Tuning a minibinder against a halobacterial transcriptional regulator

The target was a helix-turn-helix transcriptional regulator from Halobacteria.

Target sequence: MSTEGIDPARMDSTYTDTQAVLIDVSALVSHKWHPIVVHQLLTEGSLGFSGLKSRIDGISSKMLSESLTALEEWGVVERSIVEEKPVRVRYSLTDGGRALEPVLGSMVEWGRVNLERSPDAPDRSHPVVASCRRSGAPTSEGGR

Starting binder: PTLAERFNAMLDSIDDPDELKMQFKFSFDVLRDPKKFGLNPSEDELREFREMLNRKYRERYGQ

In silico complex, binder last:
Amino acid sequence: MSTEGIDPARMDSTYTDTQAVLIDVSALVSHKWHPIVVHQLLTEGSLGFSGLKSRIDGISSKMLSESLTALEEWGVVERSIVEEKPVRVRYSLTDGGRALEPVLGSMVEWGRVNLERSPDAPDRSHPVVASCRRSGAPTSEGGR
Amino acid sequence: PTLAERFNAMLDSIDDPDELKMQFKFSFDVLRDPKKFGLNPSEDELREFREMLNRKYRERYGQ
Repeated sequence: MSTEGIDPARMDSTYTDTQAVLIDVSALVSHKWHPIVVHQLLTEGSLGFSGLKSRIDGISSKMLSESLTALEEWGVVERSIVEEKPVRVRYSLTDGGRALEPVLGSMVEWGRVNLERSPDAPDRSHPVVASCRRSGAPTSEGGR
Repeated sequence: PTLAERFNAMLDSIDDPDELKMQFKFSFDVLRDPKKFGLNPSEDELREFREMLNRKYRERYGQ
């Protein structure tokens, strides 16, 4: 049966259910460029398209345009008009978007404390968690 | 300069095609609900704006 219409565990869940909230938040923050765009707007207050593009190393116009569109649809970013001649479009965070500041701060702090790029495992394409390093770091030094 | 002229100048200044598509969409959003963006144009200004946007979009994208 392909219909999954009723899941008793989910029927009574409110949006305050931790799993449901984390799934939605993950959809927002897992996009490579979204947290970076939000961080720039937190730092600068508001920026135009070229201002954002120049501050985010490696982003293409297509990726920036897609990120801004998505962030606006999420209600995180808003556009405004700042000059009469010619009209200039600026991007800034909504109140809800600005509320991401402690979230991004916690993500950065967690990463600084827990993630490690180990020179002893240069073939990895991603960092490892330091708590894994603490449990395995003595053995990884010796390879034993 | 009129509302239409100001937006026309903005759209003409954009060389990047991805940015241009975004700002066309934004311009149509402004036309639909200008008060959301702090604008209070007259009905004549809105009509001129709509006509400019439709014409410019058609010329650029072949509508």

Every structure and outcome described here came from computational prediction of the complex, and none was measured.

We began with the binder mutations F7→Y/E19→R, and predicted binding was far weaker. Originally, F7 in the binder's first helix had rested against target I81 and V87, and E19 in its second helix against target F49. The variant could not be placed reliably, so we could not tell whether the added hydroxyl or the reversed charge mattered more.

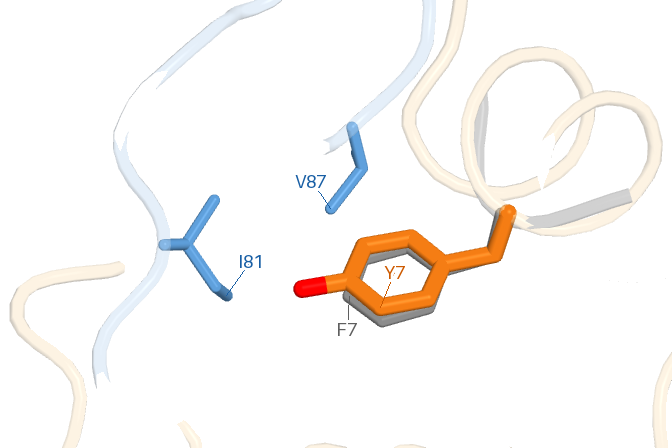
F7→Y near target I81 and V87, with the variant laid onto the earlier design's pose; in close-ups, old side chains are gray, new ones orange and target residues blue. Throughout, dashed lines are the polar contacts of just the one model drawn; a bond that most other predictions lack is treated as absent in the text.

E19→D/L39→I was predicted to be neutral. The shorter aspartate still reached target F49, and the loop isoleucine met target I81 as the leucine had, although binder F7 slipped off I81. Both mutations preserved the chemistry of the side chain, which probably explained the tolerance. The starting design remained the running best.

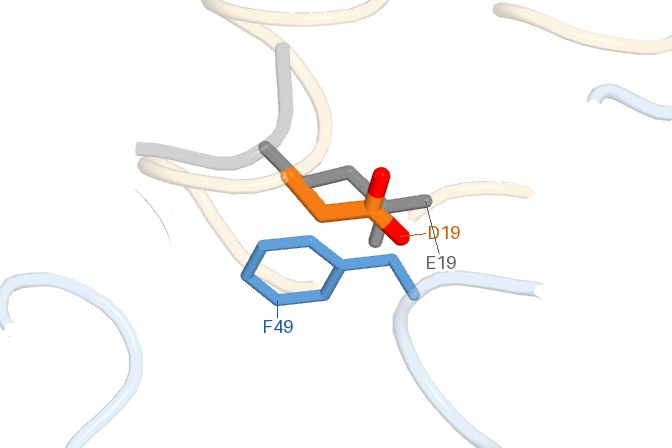
E19→D beside target F49.

P1→E/M10→F ranked about level with the starting design. The new glutamate only grazed target K85. In the first helix, phenylalanine kept the methionine's contact with target V87 and extended to V89, while binder M22 lost target Y91. There seemed to be room for a ring here, but we saw no net gain and kept neither mutation.

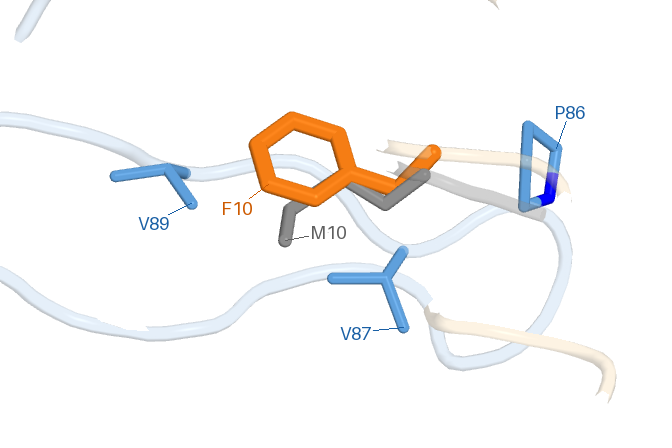
M10→F with target P86, V87 and V89.

R6→Y/E19→F was predicted to weaken binding severely. Binder R6 had lain against target V87, and E19 against target F49. An aromatic partner for F49 might sound attractive, but with both charged side chains turned into rings, no dependable complex emerged to tell us what had happened.

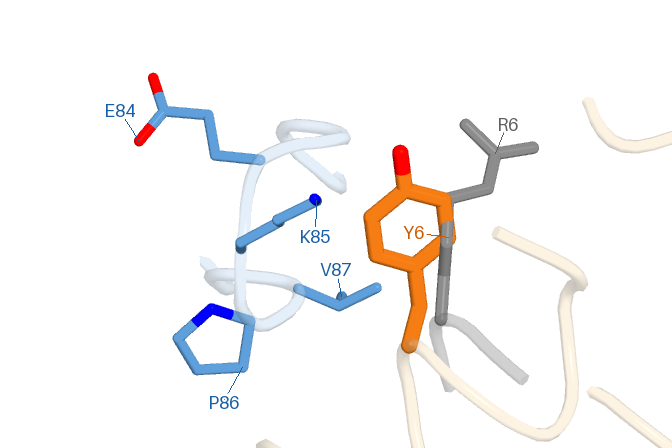
R6→Y with target E84, K85, P86 and V87.

With K21→L/F37→Y, the design ranked higher and became the running best. Position 21, in the binder's second helix, had no consistent contact with the target before or after. The loop ring at 37 merely brushed target R79 and I81, with or without its hydroxyl. The contacts did not explain the gain.

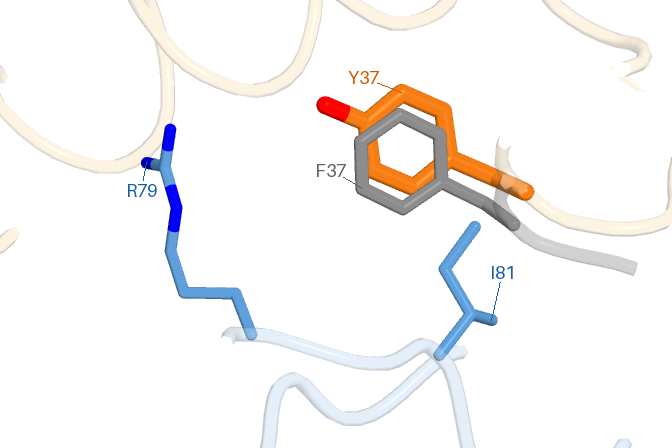
F37→Y near target R79 and I81.

On that background, N8→S/M22→L was predicted to be beneficial, and we carried both mutations forward. Position 8 made no lasting target contact in either form. In the second helix, M22 had reached target F49, S65, L68 and Y91, whereas leucine kept only F49 and S65. Meanwhile, binder A9 settled against target P86. Perhaps the less flexible leucine let the binder seat better, though we could not separate its effect from the serine's.

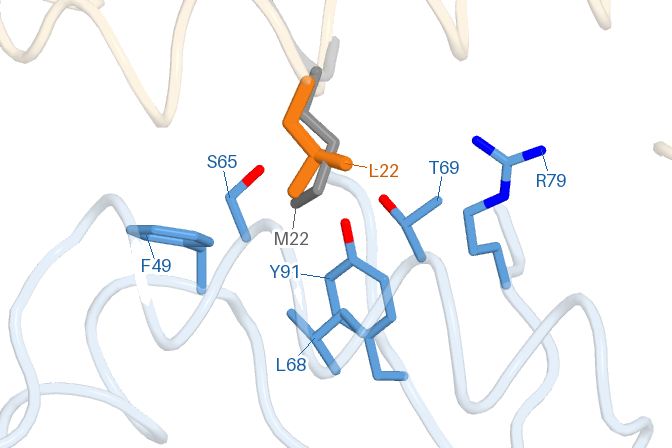
M22→L among target F49, S65, L68, T69, R79 and Y91.

D16→S/E19→Q ranked far below the running best. Locally, little changed: the loop serine still hydrogen-bonded to target S61, and glutamine still lay against target F49. But binder D18 lost a hydrogen bond that it made to the backbone of target K62 in the running best. Each mutation removed a negative charge, so charge may have mattered here as well as shape.

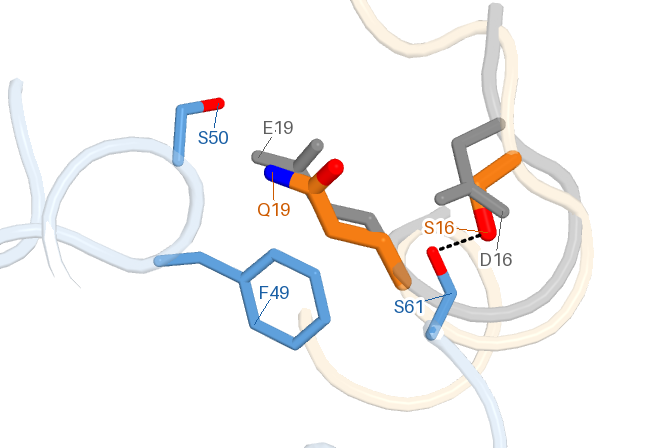
E19→Q and D16→S with target F49, S50 and S61.

D29→A/Y37→A was predicted to bind worse. In the running best, binder D29 on the second helix formed a salt bridge with target R79, and Y37 had by then come to hydrogen-bond with the same arginine. The alanines could do neither, and A37 only skimmed target I81. Leaving that positive side chain without these polar partners was the likely cost.

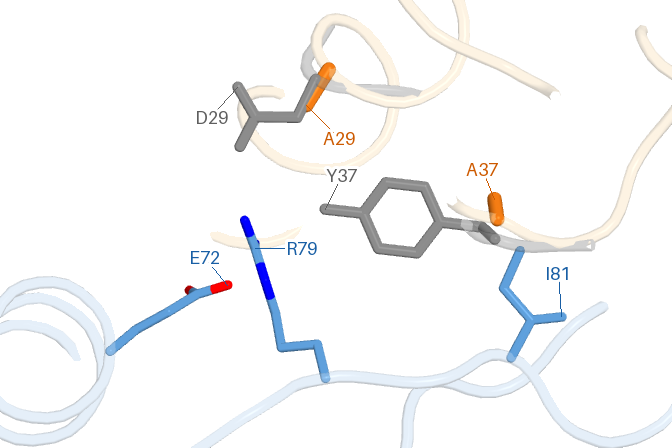
Y37→A and D29→A with target E72, R79 and I81.

For L22→Y/Y37→W, predicted binding was weaker. Tyrosine at 22 added target L68 and Y91 to the leucine's contacts, while tryptophan lay against target R79 without the earlier hydrogen bond. Elsewhere, binder D18 lost its bond to the target K62 backbone, and binder Q23 came off target V89. The bulkier rings may have filled space at their neighbours' expense.

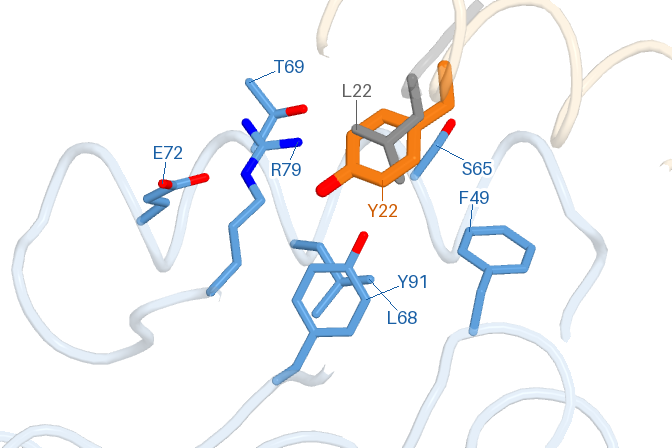
L22→Y among target F49, S65, L68, T69, E72, R79 and Y91.

M10→L/F26→I was predicted to be deleterious. Leucine retained the contact with target V87. In the second helix, however, F26 had spanned target R79, I81 and V89, and isoleucine missed I81. Binder Q23 also lost target V89 and its hydrogen bond to target Y91. New salt bridges, from binder R6 to target E83 and binder K36 to target E72, did not compensate. The broad ring seemed better suited to covering these strands.

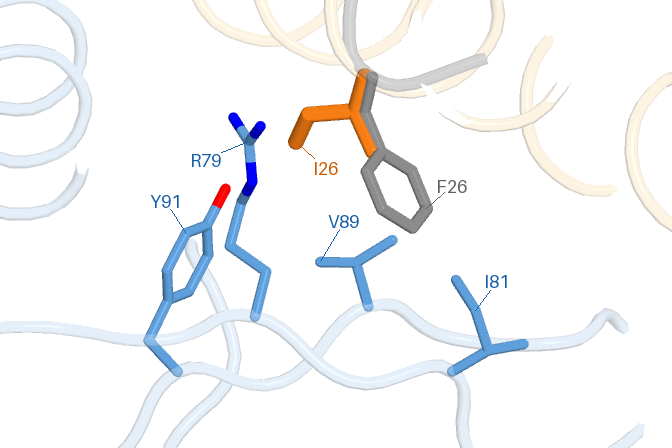
F26→I with target R79, I81, V89 and Y91.

E19→Y/L22→I was predicted to bind much worse. Both binder residues had touched target F49, with L22 also meeting target S65, and the variant had no convincing placement. It again lacked an acid at 19. Isoleucine also branches closer to the backbone than leucine, which may have been awkward in this helix.

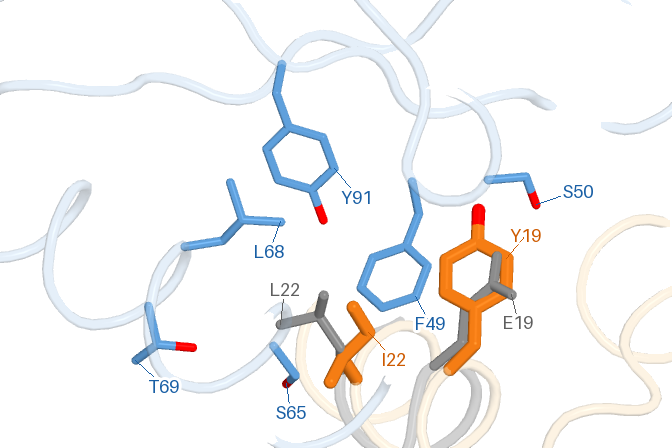
L22→I and E19→Y with target F49, S50, S65, L68, T69 and Y91.

D18→N/F26→Y ranked far lower. Asparagine stayed against target S61 and K62 but lacked the aspartate's hydrogen bond to the K62 backbone. Tyrosine covered the same target residues as F26, yet binder F7 and A9 pulled away from target V87 and P86. A carboxylate is a stronger hydrogen-bond acceptor than an amide, which offered one explanation, though the added hydroxyl could also have contributed.

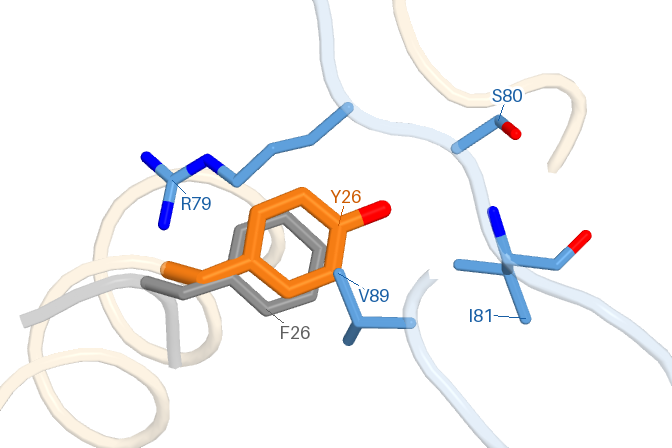
F26→Y with target R79, S80, I81 and V89.

Predicted binding fell sharply with D18→Q/L22→T. These positions had held the binder's second helix against target S61, K62, S65 and F49, and their replacements yielded no trustworthy arrangement. Plausibly, glutamine was a poor substitute for a short acid, and threonine offered F49 too little hydrophobic surface.

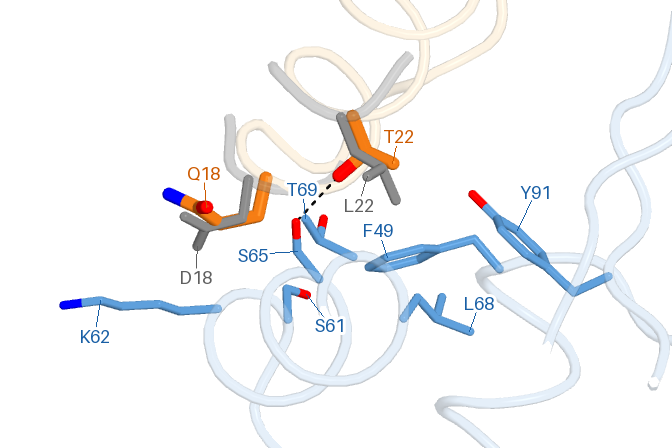
L22→T and D18→Q with target F49, S61, K62, S65, L68, T69 and Y91.

D18→V/Q23→F was predicted to be strongly deleterious. Binder D18 had bonded to the backbone of target K62, and Q23 had rested on target V89 while bonding to target Y91. The position of the variant was too uncertain to read contacts from, but neither hydrophobic side chain could have supplied those hydrogen bonds.

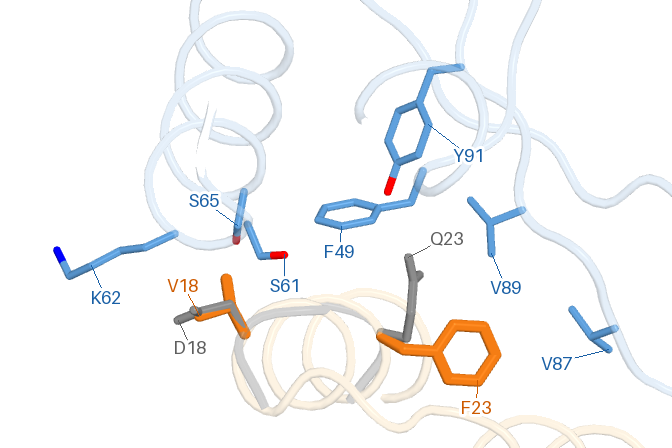
D18→V and Q23→F, with the variant laid onto the earlier design's pose, near target F49, S61, K62, S65, V87, V89 and Y91.

R6→M/E51→D was predicted to strengthen binding and gave us a new running best. R6 had been lying against target E84, K85 and V87. Methionine nestled against E83, E84 and K85, and its backbone hydrogen-bonded to the backbone of V87. Binder E5 and A9 also gained target K85, and binder L39 gained target E83. An uncharged, flexible side chain may have let the first helix approach this loop more closely. Position 51, in the third helix, stayed clear of the target, so methionine was the likelier contributor.

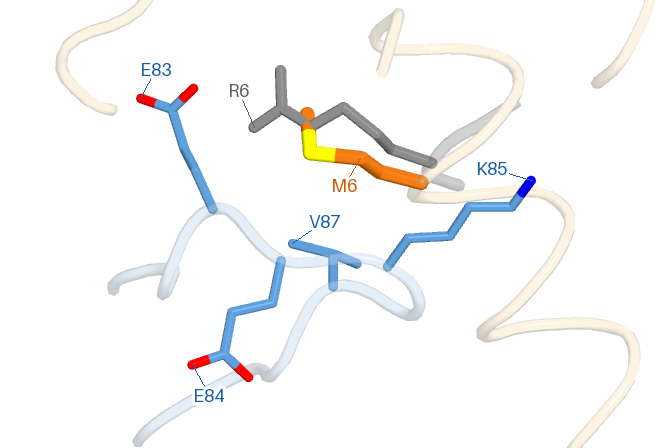
R6→M with target E83, E84, K85 and V87.

Against this running best, D18→S/D29→G ranked much lower. Serine touched target S61 but lost K62 and the backbone hydrogen bond, while glycine gave up the salt bridge to target R79. Binder P1 and E5 also left target K85, and M6 left target E83. Removing polar anchors from both ends of the contact along the second helix, with a glycine that tends to loosen helices, probably unsettled the whole interface.

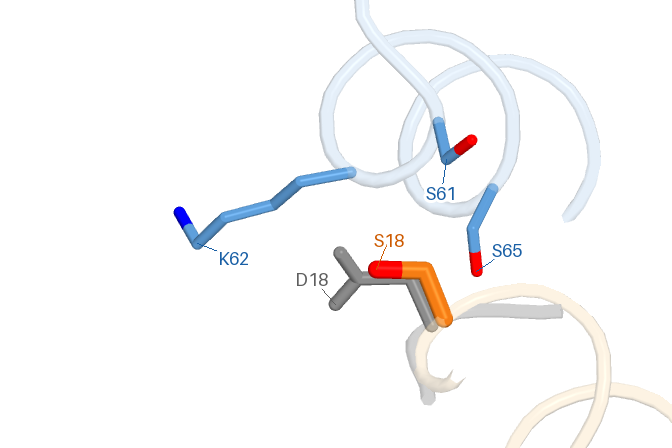
D18→S with target S61, K62 and S65.

M6→R/L22→F was predicted to weaken binding greatly. The restored arginine touched only target V87, without the backbone bond. Phenylalanine reached target L68 and Y91, as tyrosine had, and again binder Q23 lost target V89. Binder F7 regained target I81, but E5 and L39 lost their holds on the target loop. Extra contacts at 22 once more came without a predicted benefit.

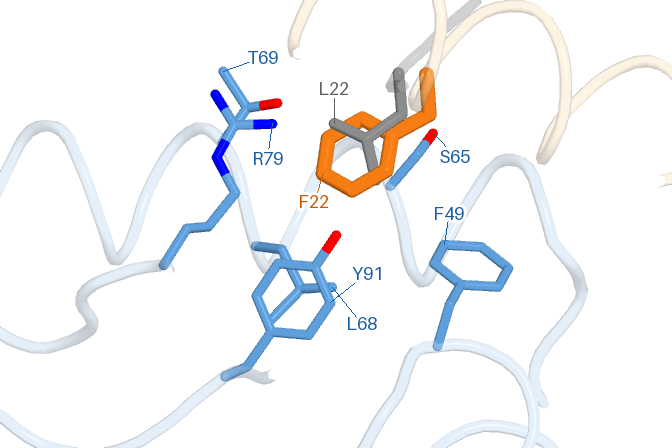
L22→F among target F49, S65, L68, T69, R79 and Y91.

With F7→Y/S13→A, predicted binding was far weaker. The ring at 7 shifted from target V87 to I81, and alanine touched target P86, where serine had made no persistent contact. Binder M6 lost target E84 and K85, and binder E5 lost K85 too. This was another poor result involving Y7, suggesting that its hydroxyl fitted badly here, although it was never tested alone.

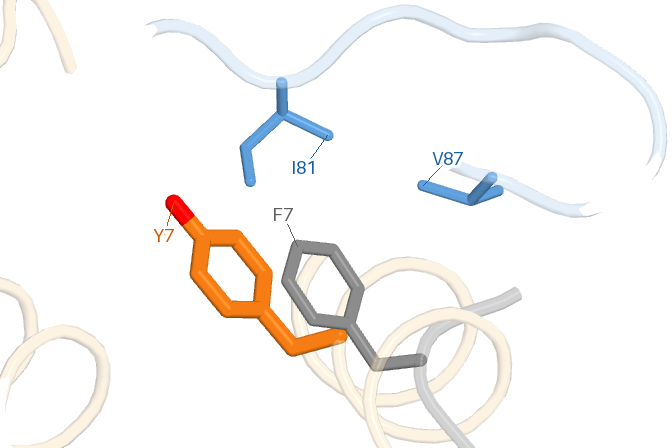
F7→Y with target I81 and V87.

M6→E/A9→V was predicted to bind far worse. Glutamate touched only target V87, without the backbone bond, and valine kept target P86 but lost K85. Binder F7 picked up target I81, while P1, E5 and L39 lost contacts with the target loop. Target E83 and E84 may have repelled the new acid, or valine may have crowded the alanine's close approach.

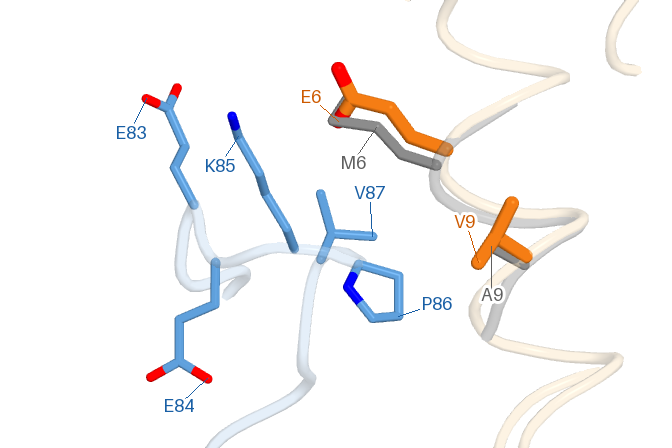
M6→E and A9→V with target E83, E84, K85, P86 and V87.

The best design overall therefore carried R6→M/N8→S/K21→L/M22→L/F37→Y/E51→D. It ranked far higher than the starting design, and its interface was predicted with confidence.

Final binder: PTLAEMFSAMLDSIDDPDELLLQFKFSFDVLRDPKKYGLNPSEDELREFRDMLNRKYRERYGQ

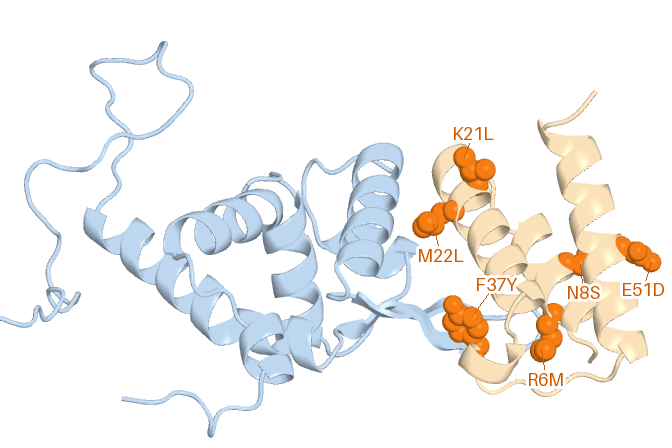
The whole final complex, with the target pale blue, the binder pale orange and side chains that differ from the start as orange spheres.

So what did this target want? Mutations always came in pairs, which made each preference an inference. Along the binder's second helix, the predictions favored aspartate at 18 for the backbone of target K62, an acid at 19 beside target F49, and leucine at 22 against F49 and S65. They favored keeping glutamine at 23 for target Y91, phenylalanine at 26 across target R79, I81 and V89, and aspartate at 29 for R79. Around these, binder D16 bonded to target S61, Y37 sat near R79, and either leucine or isoleucine at 39 could cover I81.

On the first helix, the predictions favored methionine at 6 and a small alanine at 9 against the target loop from E83 to V87, with phenylalanine at 7 and a hydrophobic residue at 10 resting on V87. They argued against removing the acids at 16, 18, 19 or 29, putting rings or beta-branched residues at 22, adding a hydroxyl to the rings at 7 or 26, and placing a charge at 6. Above all, they favored side chains that preserved the binder's hydrogen bonds and its close fit to that loop over ones that simply touched more of the target.